# Fitting an antibody Fv to thioredoxin

The surface around thioredoxin's Trp-Cys-Gly-Pro-Cys motif poses a mixed chemical problem. Exposed nonpolar side chains sit among loops with open backbone groups, so a binder must cover greasy patches without stranding hydrogen-bond partners. All structures and binding outcomes here were computed, not measured.

Target, a eukaryotic thioredoxin: MSVIHIKSAAEFDTYLSKGKCAVDFTAVWCGPCQFIGPKFDALSKKYTTIQFLKVDVDEVAEIAERLAISAMPTFCFFDNGQQSVSQLVGANEKELDRKLTELESS

Starting Fv: VH: QVQLVQSGAEVRKPGASTKVSCKASGYTFDNDAVHWVRQAPGQGLEWMGIIFIGDGSATYAQKLQGRVTMTRDTSTSTVYMELSSLRSEDTAVYYCAREDPVRRRERQQRAYWGQGTLVTVSS VL: QSVLTQPSSVSGTPGQRVTISCSGSSSNTEGIYFNWYQQLPGTAPKLLIYGNNKRYSGVPDRFSGSKSGTSASLAISGLQSEDEADYYCAALDTSTAQYVFGGGTKLTVL

Predicted starting complex, target first:
Amino acid sequence: MSVIHIKSAAEFDTYLSKGKCAVDFTAVWCGPCQFIGPKFDALSKKYTTIQFLKVDVDEVAEIAERLAISAMPTFCFFDNGQQSVSQLVGANEKELDRKLTELESS
Amino acid sequence: QVQLVQSGAEVRKPGASTKVSCKASGYTFDNDAVHWVRQAPGQGLEWMGIIFIGDGSATYAQKLQGRVTMTRDTSTSTVYMELSSLRSEDTAVYYCAREDPVRRRERQQRAYWGQGTLVTVSS
Amino acid sequence: QSVLTQPSSVSGTPGQRVTISCSGSSSNTEGIYFNWYQQLPGTAPKLLIYGNNKRYSGVPDRFSGSKSGTSASLAISGLQSEDEADYYCAALDTSTAQYVFGGGTKLTVL
């Protein structure tokens, strides 16, 4: 699946209702975000049962506020709208991969 | 306050290796990224690579691939840059520079630089 | 992979506005996120501008950054003698995961 760049909260909620999602909360001005973003994209090809989403916190601030996203990058993991795997703060590819495996098998 | 303190100046022969350390203090050493940047005498800045402290993964400058290795030791809050097969053109001041996770509310990147380590390659 | 081109030097007199250009190669559109650094003689570089146009903490508002396509510009208004330094642009090329510095610009205050 391709990574979906979320444009609205309604779109975000629609994807969350459809099974397992991984979300990259990012900003264009966030240096660490720009280094790990391509690795998140590559992982979308490994975990084909998970829908990968990107949310720019300036473009869709409502989502970041609703989820209390305080630092970037932050990765969130949902199973039918429920956060069954704890979020990841920071640019840590190994931990990102591990949490995606956890989400896939939950 | 946040400080990055680098190891002292070195003199090395061509063909040898050097390993420069960068010790962090004044913050939690767990989820940041550290760049290494060098500057030959009278020249501009050259990026060498970045290491992510969380998993120890690194990306190196393409021109240095195969000669540079970056590692970290979380127990001592220290990152290392090792450059092998040294040449005279590797004579430079070597800097570490770190980035923290970016605070959304502040909308600000944090950046801190070490004092620099002069490595001189001569026979 | 990108090359960032800066003028080797610029000059101005106190009170003037000067600009320093930073041009990416015509084939490289991946230098989306420009930073600017100031380096005083004998010191480590200091971050001035990040994310194209955001001033780092403590940087006076007479420093500003902008981006146009694959190019960036640093402007310094109200030029002061302490602004005499070397200035570097830098950009992340996300397609190659390479961070690239420009060649640097020496600013002289006359």
């Amino acid at each position: 699946m391709s990574v979906i760049h979320i444009k609205s909260a309604a779109e975000f909620d629609t994807y969350l209702s459809k099974g397992k999602c991984a979300v990259d909360f990012t900003a264009v001005w966030c240096g660490p975000c720009q280094f790990i973003g391509p690795k998140f994209d590559a992982l979308s090809k490994k975990y084909t049962t998970i829908q990968f989403l990107k949310v720019d916190v300036d473009e869709v601030a409502e989502i970041a506020e609703r989820l209390a996203i305080s630092a970037m990058p932050t990765f969130c993991f949902f199973d039918n709208g429920q956060q069954s795997v704890s979020q990841l703060v920071g640019a840590n590819e190994k931990e990102l991969d591990r949490k995606l495996t956890e989400l896939e098998s939950s | 306050q946040v400080q990055l303190v680098q190891s002292g100046a070195e003199v090395r022969k061509p063909g040898a290796s050097t390993k420069v350390s960068c010790k962090a203090s004044g913050y939690t050493f767990d989820n940041d990224a550290v760049h290494w940047v060098r500057q030959a005498p009278g020249q501009g800045l050259e990026w060498m690579g970045i290491i992510f402290i969380g998993d120890g993964s690194a990306t190196y400058a393409q021109k240095l691939q195969g000669r540079v290795t970056m590692t970290r030791d979380t127990s001592t809050s220290t990152v290392y840059m090792e450059l092998s097969s040294l040449r005279s053109e590797d004579t430079a001041v070597y800097y570490c520079a770190r980035e923290d996770p970016v605070r959304r509310r502040e909308r600000q990147q944090r950046a801190y630089w070490g004092q620099g380590t002069l490595v001189t390659v001569s026979s | 992979q990108s090359v960032l081109t800066q003028p080797s030097s610029v000059s101005g007199t106190p009170g003037q506005r000067v600009t320093i250009s930073c041009s990416g190669s015509s084939s490289n559109t991946e230098g989306i996120y420009f930073n600017w650094y100031q380096q005083l003689p004998g010191t480590a570089p200091k971050l001035l501008i990040y994310g194209n146009n955001k001033r780092y903490s403590g940087v006076p508002d007479r420093f500003s950054g902008s981006k146009s396509g694959t190019s960036a510009s640093l402007a310094i208004s109200g030029l002061q003698s302490e602004d005499e330094a070397d200035y570097y642009c830098a950009a992340l090329d996300t397609s190659t995961a390479q961070y690239v510095f420009g060649g640097g610009t020496k600013l002289t205050v006359l």

Numbering runs sequentially along each chain. Binder residues are marked VH or VL, and unmarked residues are thioredoxin's. Each step was built on and compared with the incumbent, the best design up to then.

## Around Phe35 and Trp29

Step 1. The VH Phe52Ala variant was a weaker predicted binder than the starting design. This CDR-H2 ring had rested against Phe35 and Ala91, and with alanine the complex could not be placed reliably. A methyl group probably left too much of that patch uncovered.

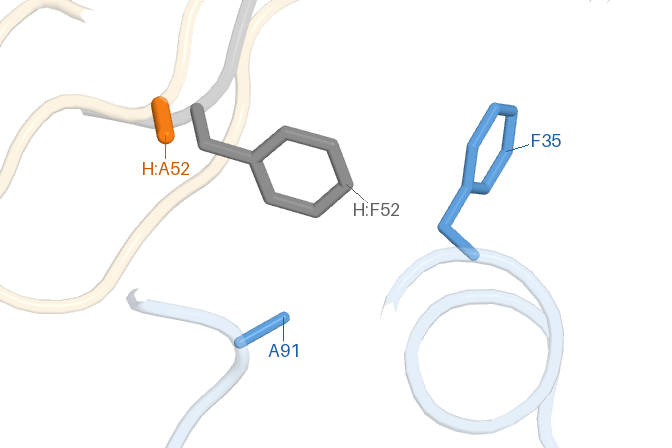
VH Phe52Ala near Phe35 and Ala91, with the old side chain gray, the new one orange and target residues blue. The close-ups each come from a single predicted structure, whose polar contacts are dashed; the text goes by what most predictions agree on, which may be fewer bonds.

Step 2. The short version for VH Ile50Phe: worse predicted binding. The CDR-H2 isoleucine had also touched Phe35, and the variant gave no dependable pose. A rigid ring may have been too bulky for that space, and isoleucine stayed.

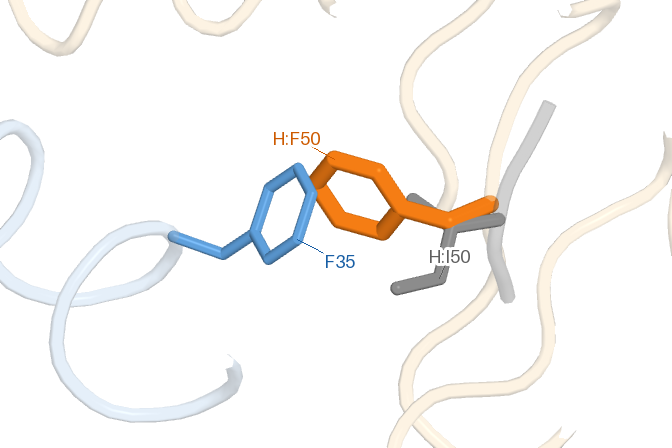
VH Ile50Phe beside Phe35.

Step 3. VH Arg107Gly with VL Lys54Tyr moved predicted affinity up, and both were kept. Glycine gave up a CDR-H3 salt bridge to Asp58, while VH Arg104 lost its packing and backbone hydrogen bond with Ser70. In CDR-L2, tyrosine lay against Trp29 as lysine had. An aromatic partner may have suited the indole better, or glycine may have relaxed the loop, but neither was tested alone.

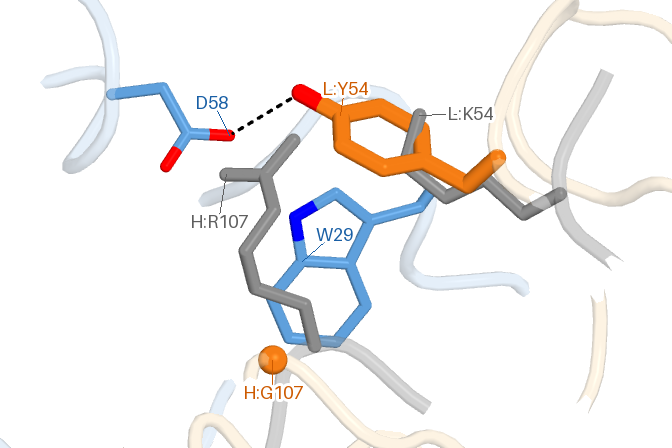
VL Lys54Tyr and VH Arg107Gly with Trp29 and Asp58.

Step 4. Once VL Leu92Lys was in the sequence, predicted affinity was far lower. The CDR-L3 leucine had nestled against Gln34 and Phe35, whereas the variant had no trustworthy binding geometry. Burying a charge beside the phenyl ring was a plausible cause, and leucine remained.

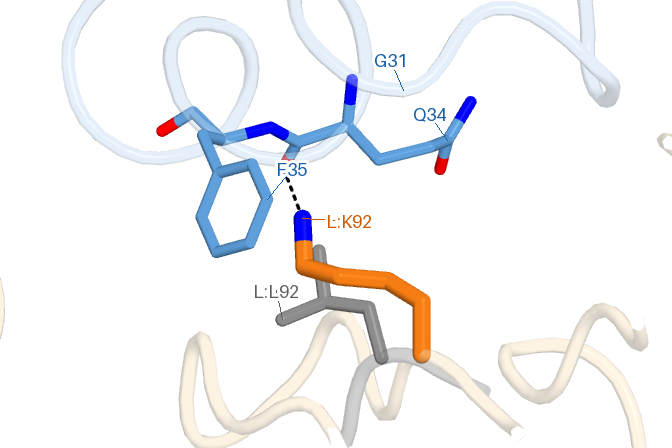
VL Leu92Lys near Gly31, Gln34 and Phe35.

## The Met72 loop and the periphery

Step 5. Introducing VH Asn31Phe and VL Tyr56Pro improved predicted binding, giving a new incumbent. In CDR-H1, asparagine had touched Gly90, while phenylalanine reached Ala71 and Val89, natural partners for a nonpolar ring. Elsewhere, VH Glu99 gained a hydrogen bond to the Gly31 backbone and VH Arg103 met Ser70. VL position 56, in CDR-L2, made no lasting contact in either form, so phenylalanine was the likelier contributor, though it was not isolated.

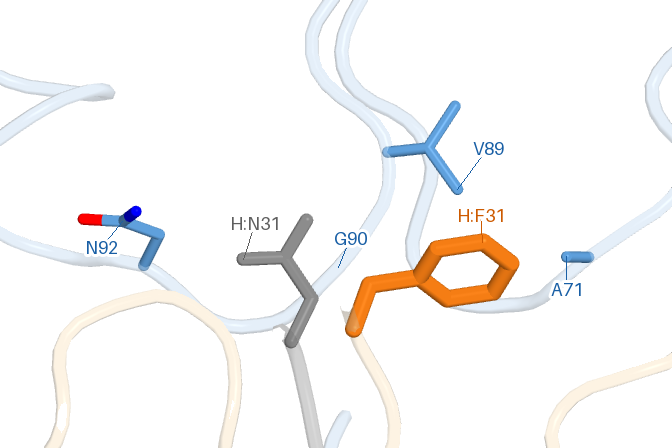
VH Asn31Phe among Ala71, Val89, Gly90 and Asn92.

Step 6. The variant with VH Gln108Thr and VL Ile32Met was predicted to bind about as well as the incumbent. These CDR-H3 and CDR-L1 positions had no stable contact with thioredoxin before or after, and neither substitution was retained.

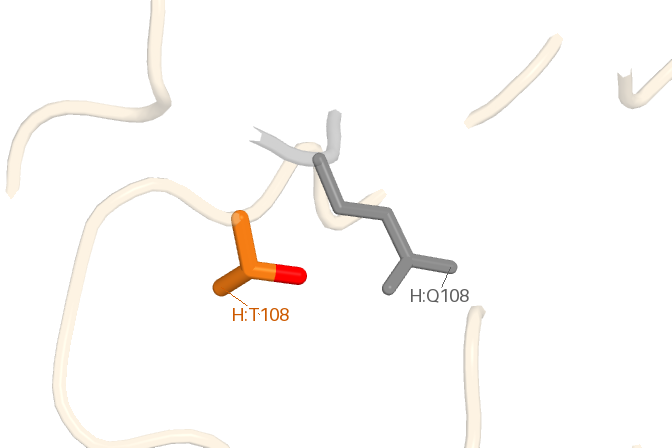
VH Gln108Thr, with the old binder laid onto the new pose and no target residue close enough to draw.

Step 7. For VH Pro101Leu, in short, the prediction was worse binding. The CDR-H3 proline had made a backbone-to-backbone hydrogen bond with Met72. Leucine touched Pro32 instead, and VH Glu99 lost its bond to Gly31. New contacts from VL Tyr33 and VL Thr94 to Gln34 apparently did not repay those lost bonds, and the incumbent stood.

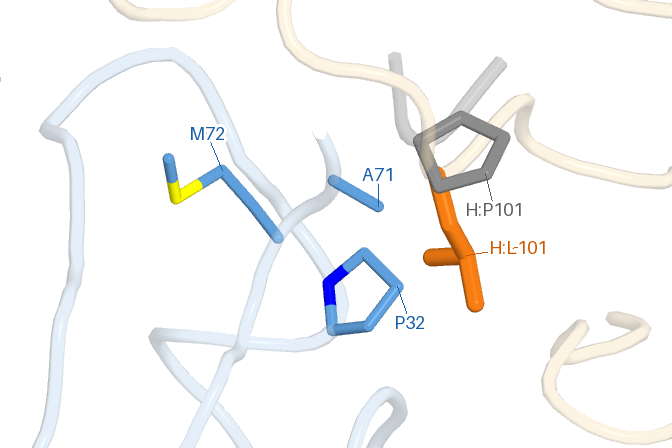
VH Pro101Leu with Pro32, Ala71 and Met72.

Step 8. VH Arg103Leu with VH Arg110Met sent predicted affinity sharply down. Within CDR-H3, VH Arg103 had by now taken the place first held by VH Arg104, lying across Val57, Ala64, Ser70 and Met72 and pairing backbones with Ser70. VH Arg110 had leaned on Trp29. The variant yielded no credible pose and was dropped. Shorter, uncharged side chains perhaps could not reproduce those contacts, but the two effects were inseparable.

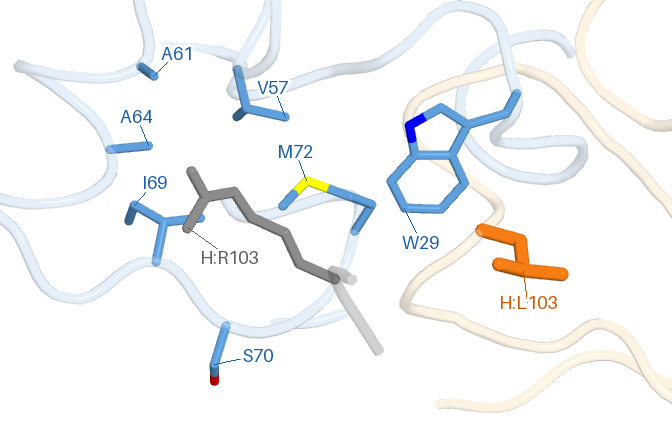
VH Arg103Leu laid onto the earlier design's pose, near Val57, Ala64, Ser70 and Met72.

## The Ala91 loop and its neighbours

Step 9. With VH Asp55Arg and VL Tyr50Phe in place, computed affinity was much lower. The CDR-H2 aspartate had contacted Asn92, and the framework tyrosine had contacted Trp29. No reliable pose emerged, and both were discarded. Arginine might have been repelled by nearby Lys94, although the missing tyrosine hydroxyl could also have mattered.

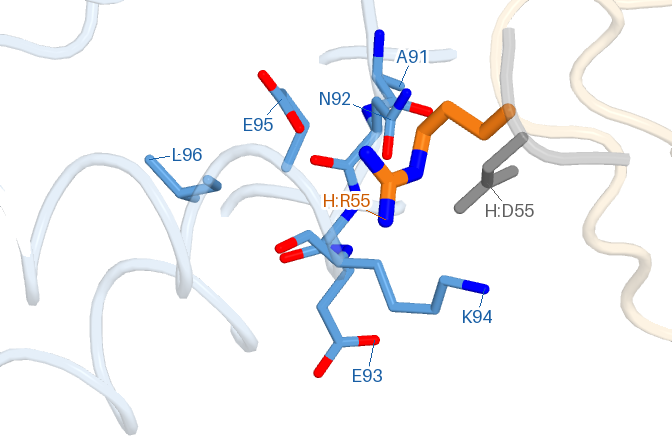
VH Asp55Arg laid onto the earlier design's pose, beside the stretch from Ala91 to Leu96.

Step 10. Introducing VH Phe29Leu, VH Phe52Glu and VH Pro101Leu improved modelled binding, and all three were carried forward. VH position 29, in CDR-H1, had no steady contact either way. Glutamate lost the ring's contact with Phe35 but still touched Pro32 and Ala91, adding a hydrogen bond to the Ala91 backbone. VH Leu101 met Cys30 and Pro32 and, unlike in step 7, preserved the backbone bond to Met72.

Around them, VH Asp55 exchanged packing for a hydrogen bond with Asn92, VH Ile50 reached Pro32, and VL Tyr50 reached Val28. No single substitution could be credited, but the way VH Leu101 sat evidently depended on its surroundings.

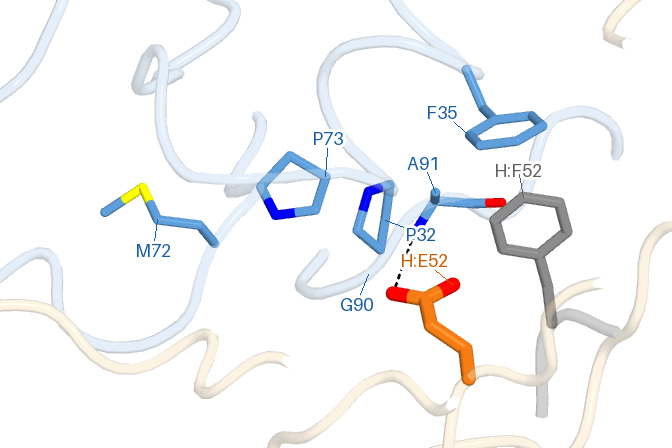
VH Phe52Glu with Pro32, Phe35, Gly90 and Ala91.

Step 11. The VH Val102Lys variant was a stronger predicted binder and became the incumbent. Both side chains at this CDR-H3 position only grazed Trp29, Ser70 and Ala71, and VH Arg103 lost contact with Met72. The contacts did not explain the gain.

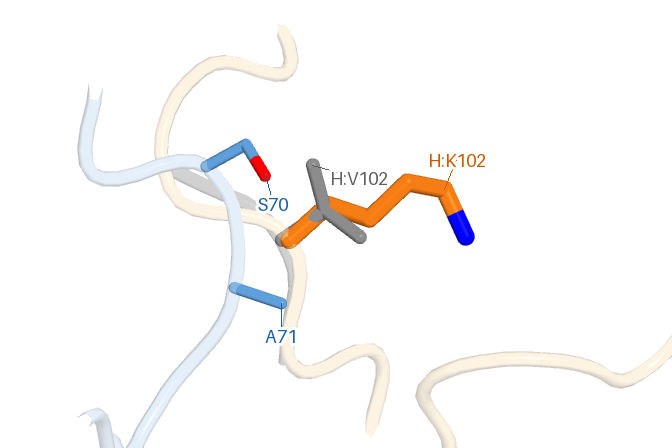
VH Val102Lys near Ser70 and Ala71.

Step 12. The short version for VH Glu52Ala with VL Ala97Asp: weaker expected binding. Alanine surrendered glutamate's contacts with Pro32, Gly90 and Ala91, including the backbone hydrogen bond. In CDR-L3, where alanine had only brushed Phe35, aspartate pressed against it and formed a salt bridge with Lys39. The pair was rejected, and step 1 suggested that truncating VH position 52 was the costly part.

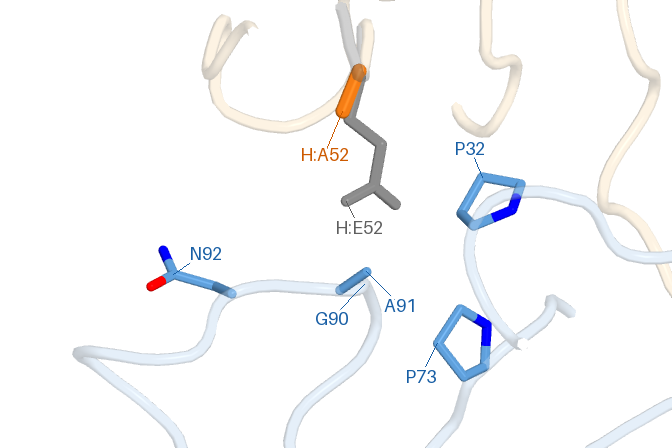
VH Glu52Ala with Pro32, Pro73, Gly90, Ala91 and Asn92.

## From Val28 to Lys39

Step 13. VH Arg110Tyr with VL Tyr33Ser drove predicted affinity far down, and neither was kept. The new CDR-H3 tyrosine did not maintain arginine's contact with Trp29. In CDR-L1, serine replaced a ring spanning Val28 and Gln34 with a hydrogen bond to the Val28 backbone. VH Arg103 regained Met72, but the lost packing seemingly mattered more.

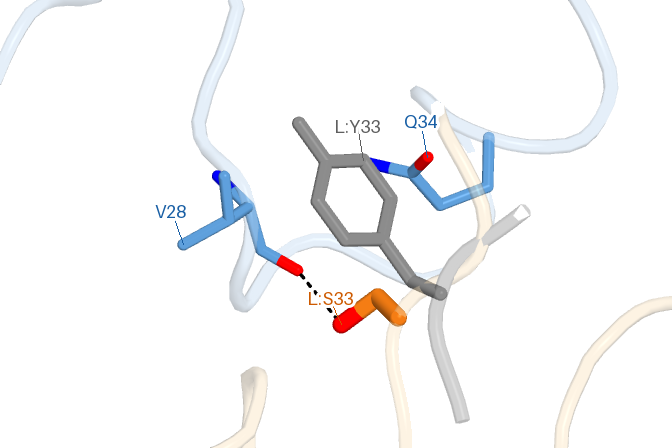
VL Tyr33Ser, in the paired variant, with Val28 and Gln34.

Step 14. Once VL Tyr33Ser alone was in the sequence, predicted affinity was lower, and tyrosine stayed. Serine touched Val28 and bonded to its backbone but did not reach Gln34, suggesting that the ring's coverage was worth more than that bond. The steeper fall in step 13 implied an added cost from VH Arg110Tyr, at least alongside serine.

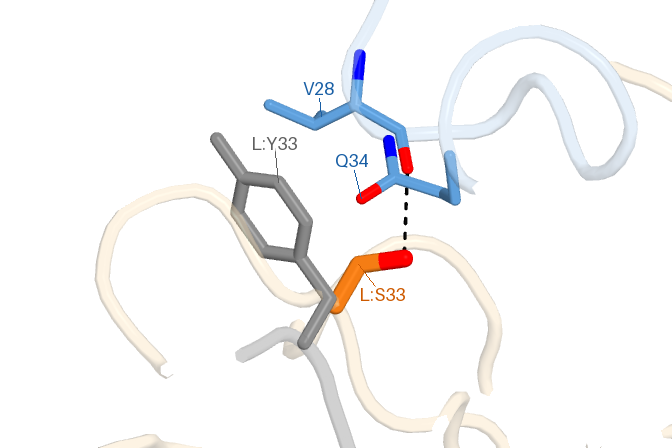
VL Tyr33Ser alone, with Val28 and Gln34.

Step 15. Introducing VH Gln109Lys improved predicted binding, and it was kept. The CDR-H3 glutamine had no persistent contact in the incumbent. Lysine lay against Trp29 and hydrogen-bonded to its backbone, while VH Arg110 left that residue. Lysine probably suited the spot because its methylenes could cover nonpolar surface while its amine reached a carbonyl.

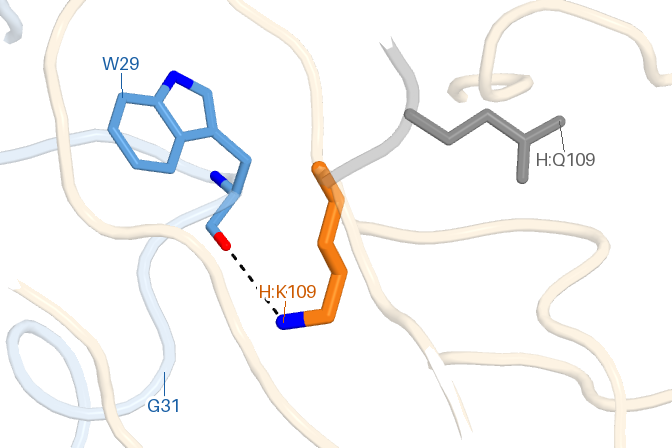
VH Gln109Lys with Trp29 and Gly31, the old binder laid onto the new pose.

Step 16. The variant with VH Asp30Thr and VL Ala97Asp was about level with the incumbent in predicted binding and was not adopted. VH position 30, in CDR-H1, held no steady contact in either form. VL Asp97 traded a glancing contact with Phe35 for the Lys39 salt bridge, and VH Arg103 gained packing against Ile69. The bridge again came without a net gain, which supported, without proving, VH Glu52Ala as the cause of the decline in step 12.

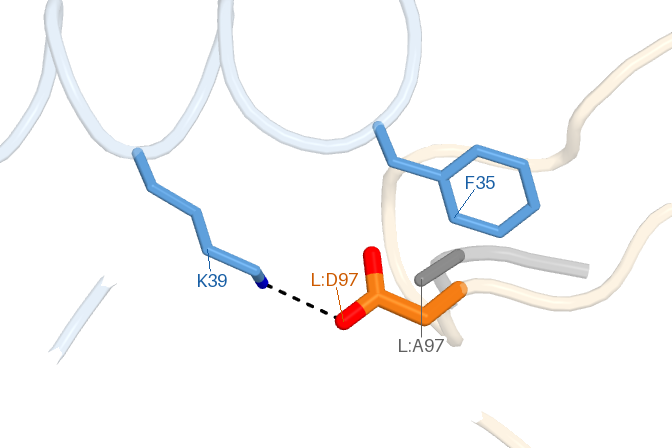
VL Ala97Asp with Phe35 and Lys39.

## The whole interface

The best design came from step 15 and was predicted to bind far better than the start. It carried Phe29Leu, Asn31Phe, Phe52Glu, Pro101Leu, Val102Lys, Arg107Gly and Gln109Lys in VH, with Lys54Tyr and Tyr56Pro in VL.

Final Fv: VH: QVQLVQSGAEVRKPGASTKVSCKASGYTLDFDAVHWVRQAPGQGLEWMGIIEIGDGSATYAQKLQGRVTMTRDTSTSTVYMELSSLRSEDTAVYYCAREDLKRRREGQKRAYWGQGTLVTVSS VL: QSVLTQPSSVSGTPGQRVTISCSGSSSNTEGIYFNWYQQLPGTAPKLLIYGNNYRPSGVPDRFSGSKSGTSASLAISGLQSEDEADYYCAALDTSTAQYVFGGGTKLTVL

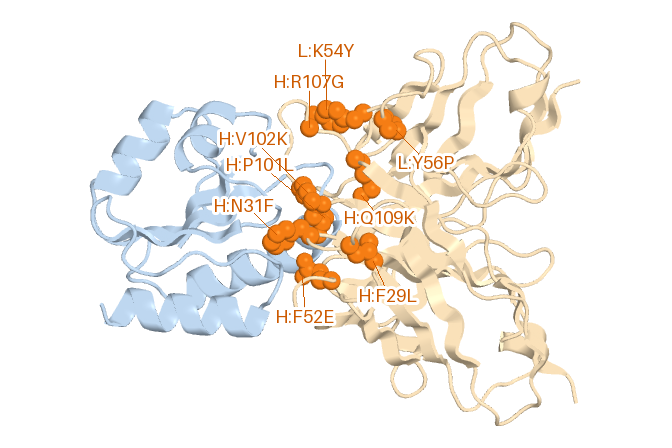
The final complex, with thioredoxin pale blue, the binder pale orange and side chains that differ from the start as orange spheres.

The predictions favored well-fitted nonpolar cover: VH Trp47, VH Ile50 and VL Leu92 around Phe35, VH Phe31 over Ala71 and Val89, and VL tyrosines 33, 50 and 54 along Val28, Trp29 and Gln34.

They also favored hydrogen bonds to the target's backbone, mostly combined with packing. VH Glu52 reached Ala91, VH Glu99 reached Gly31, and VH Lys109 reached Trp29. VH Leu101 and VH Arg103 paired their backbones with Met72 and Ser70, with the leucine covering Pro32 and the long arginine extending to Val57 and Ala64. Several of these preferences rested on grouped substitutions or on contacts alone, and VH Leu101 was unfavorable when introduced by itself.

The predictions argued against lysine at VL 92, phenylalanine at VH 50, and small side chains at VH 52 or VL 33. Less specifically, they disfavored the pairs that replaced VH Arg103, VH Arg110 or VH Asp55. Salt bridges were a poor guide: the one to Asp58 vanished in an improved design, and neither variant with one to Lys39 advanced.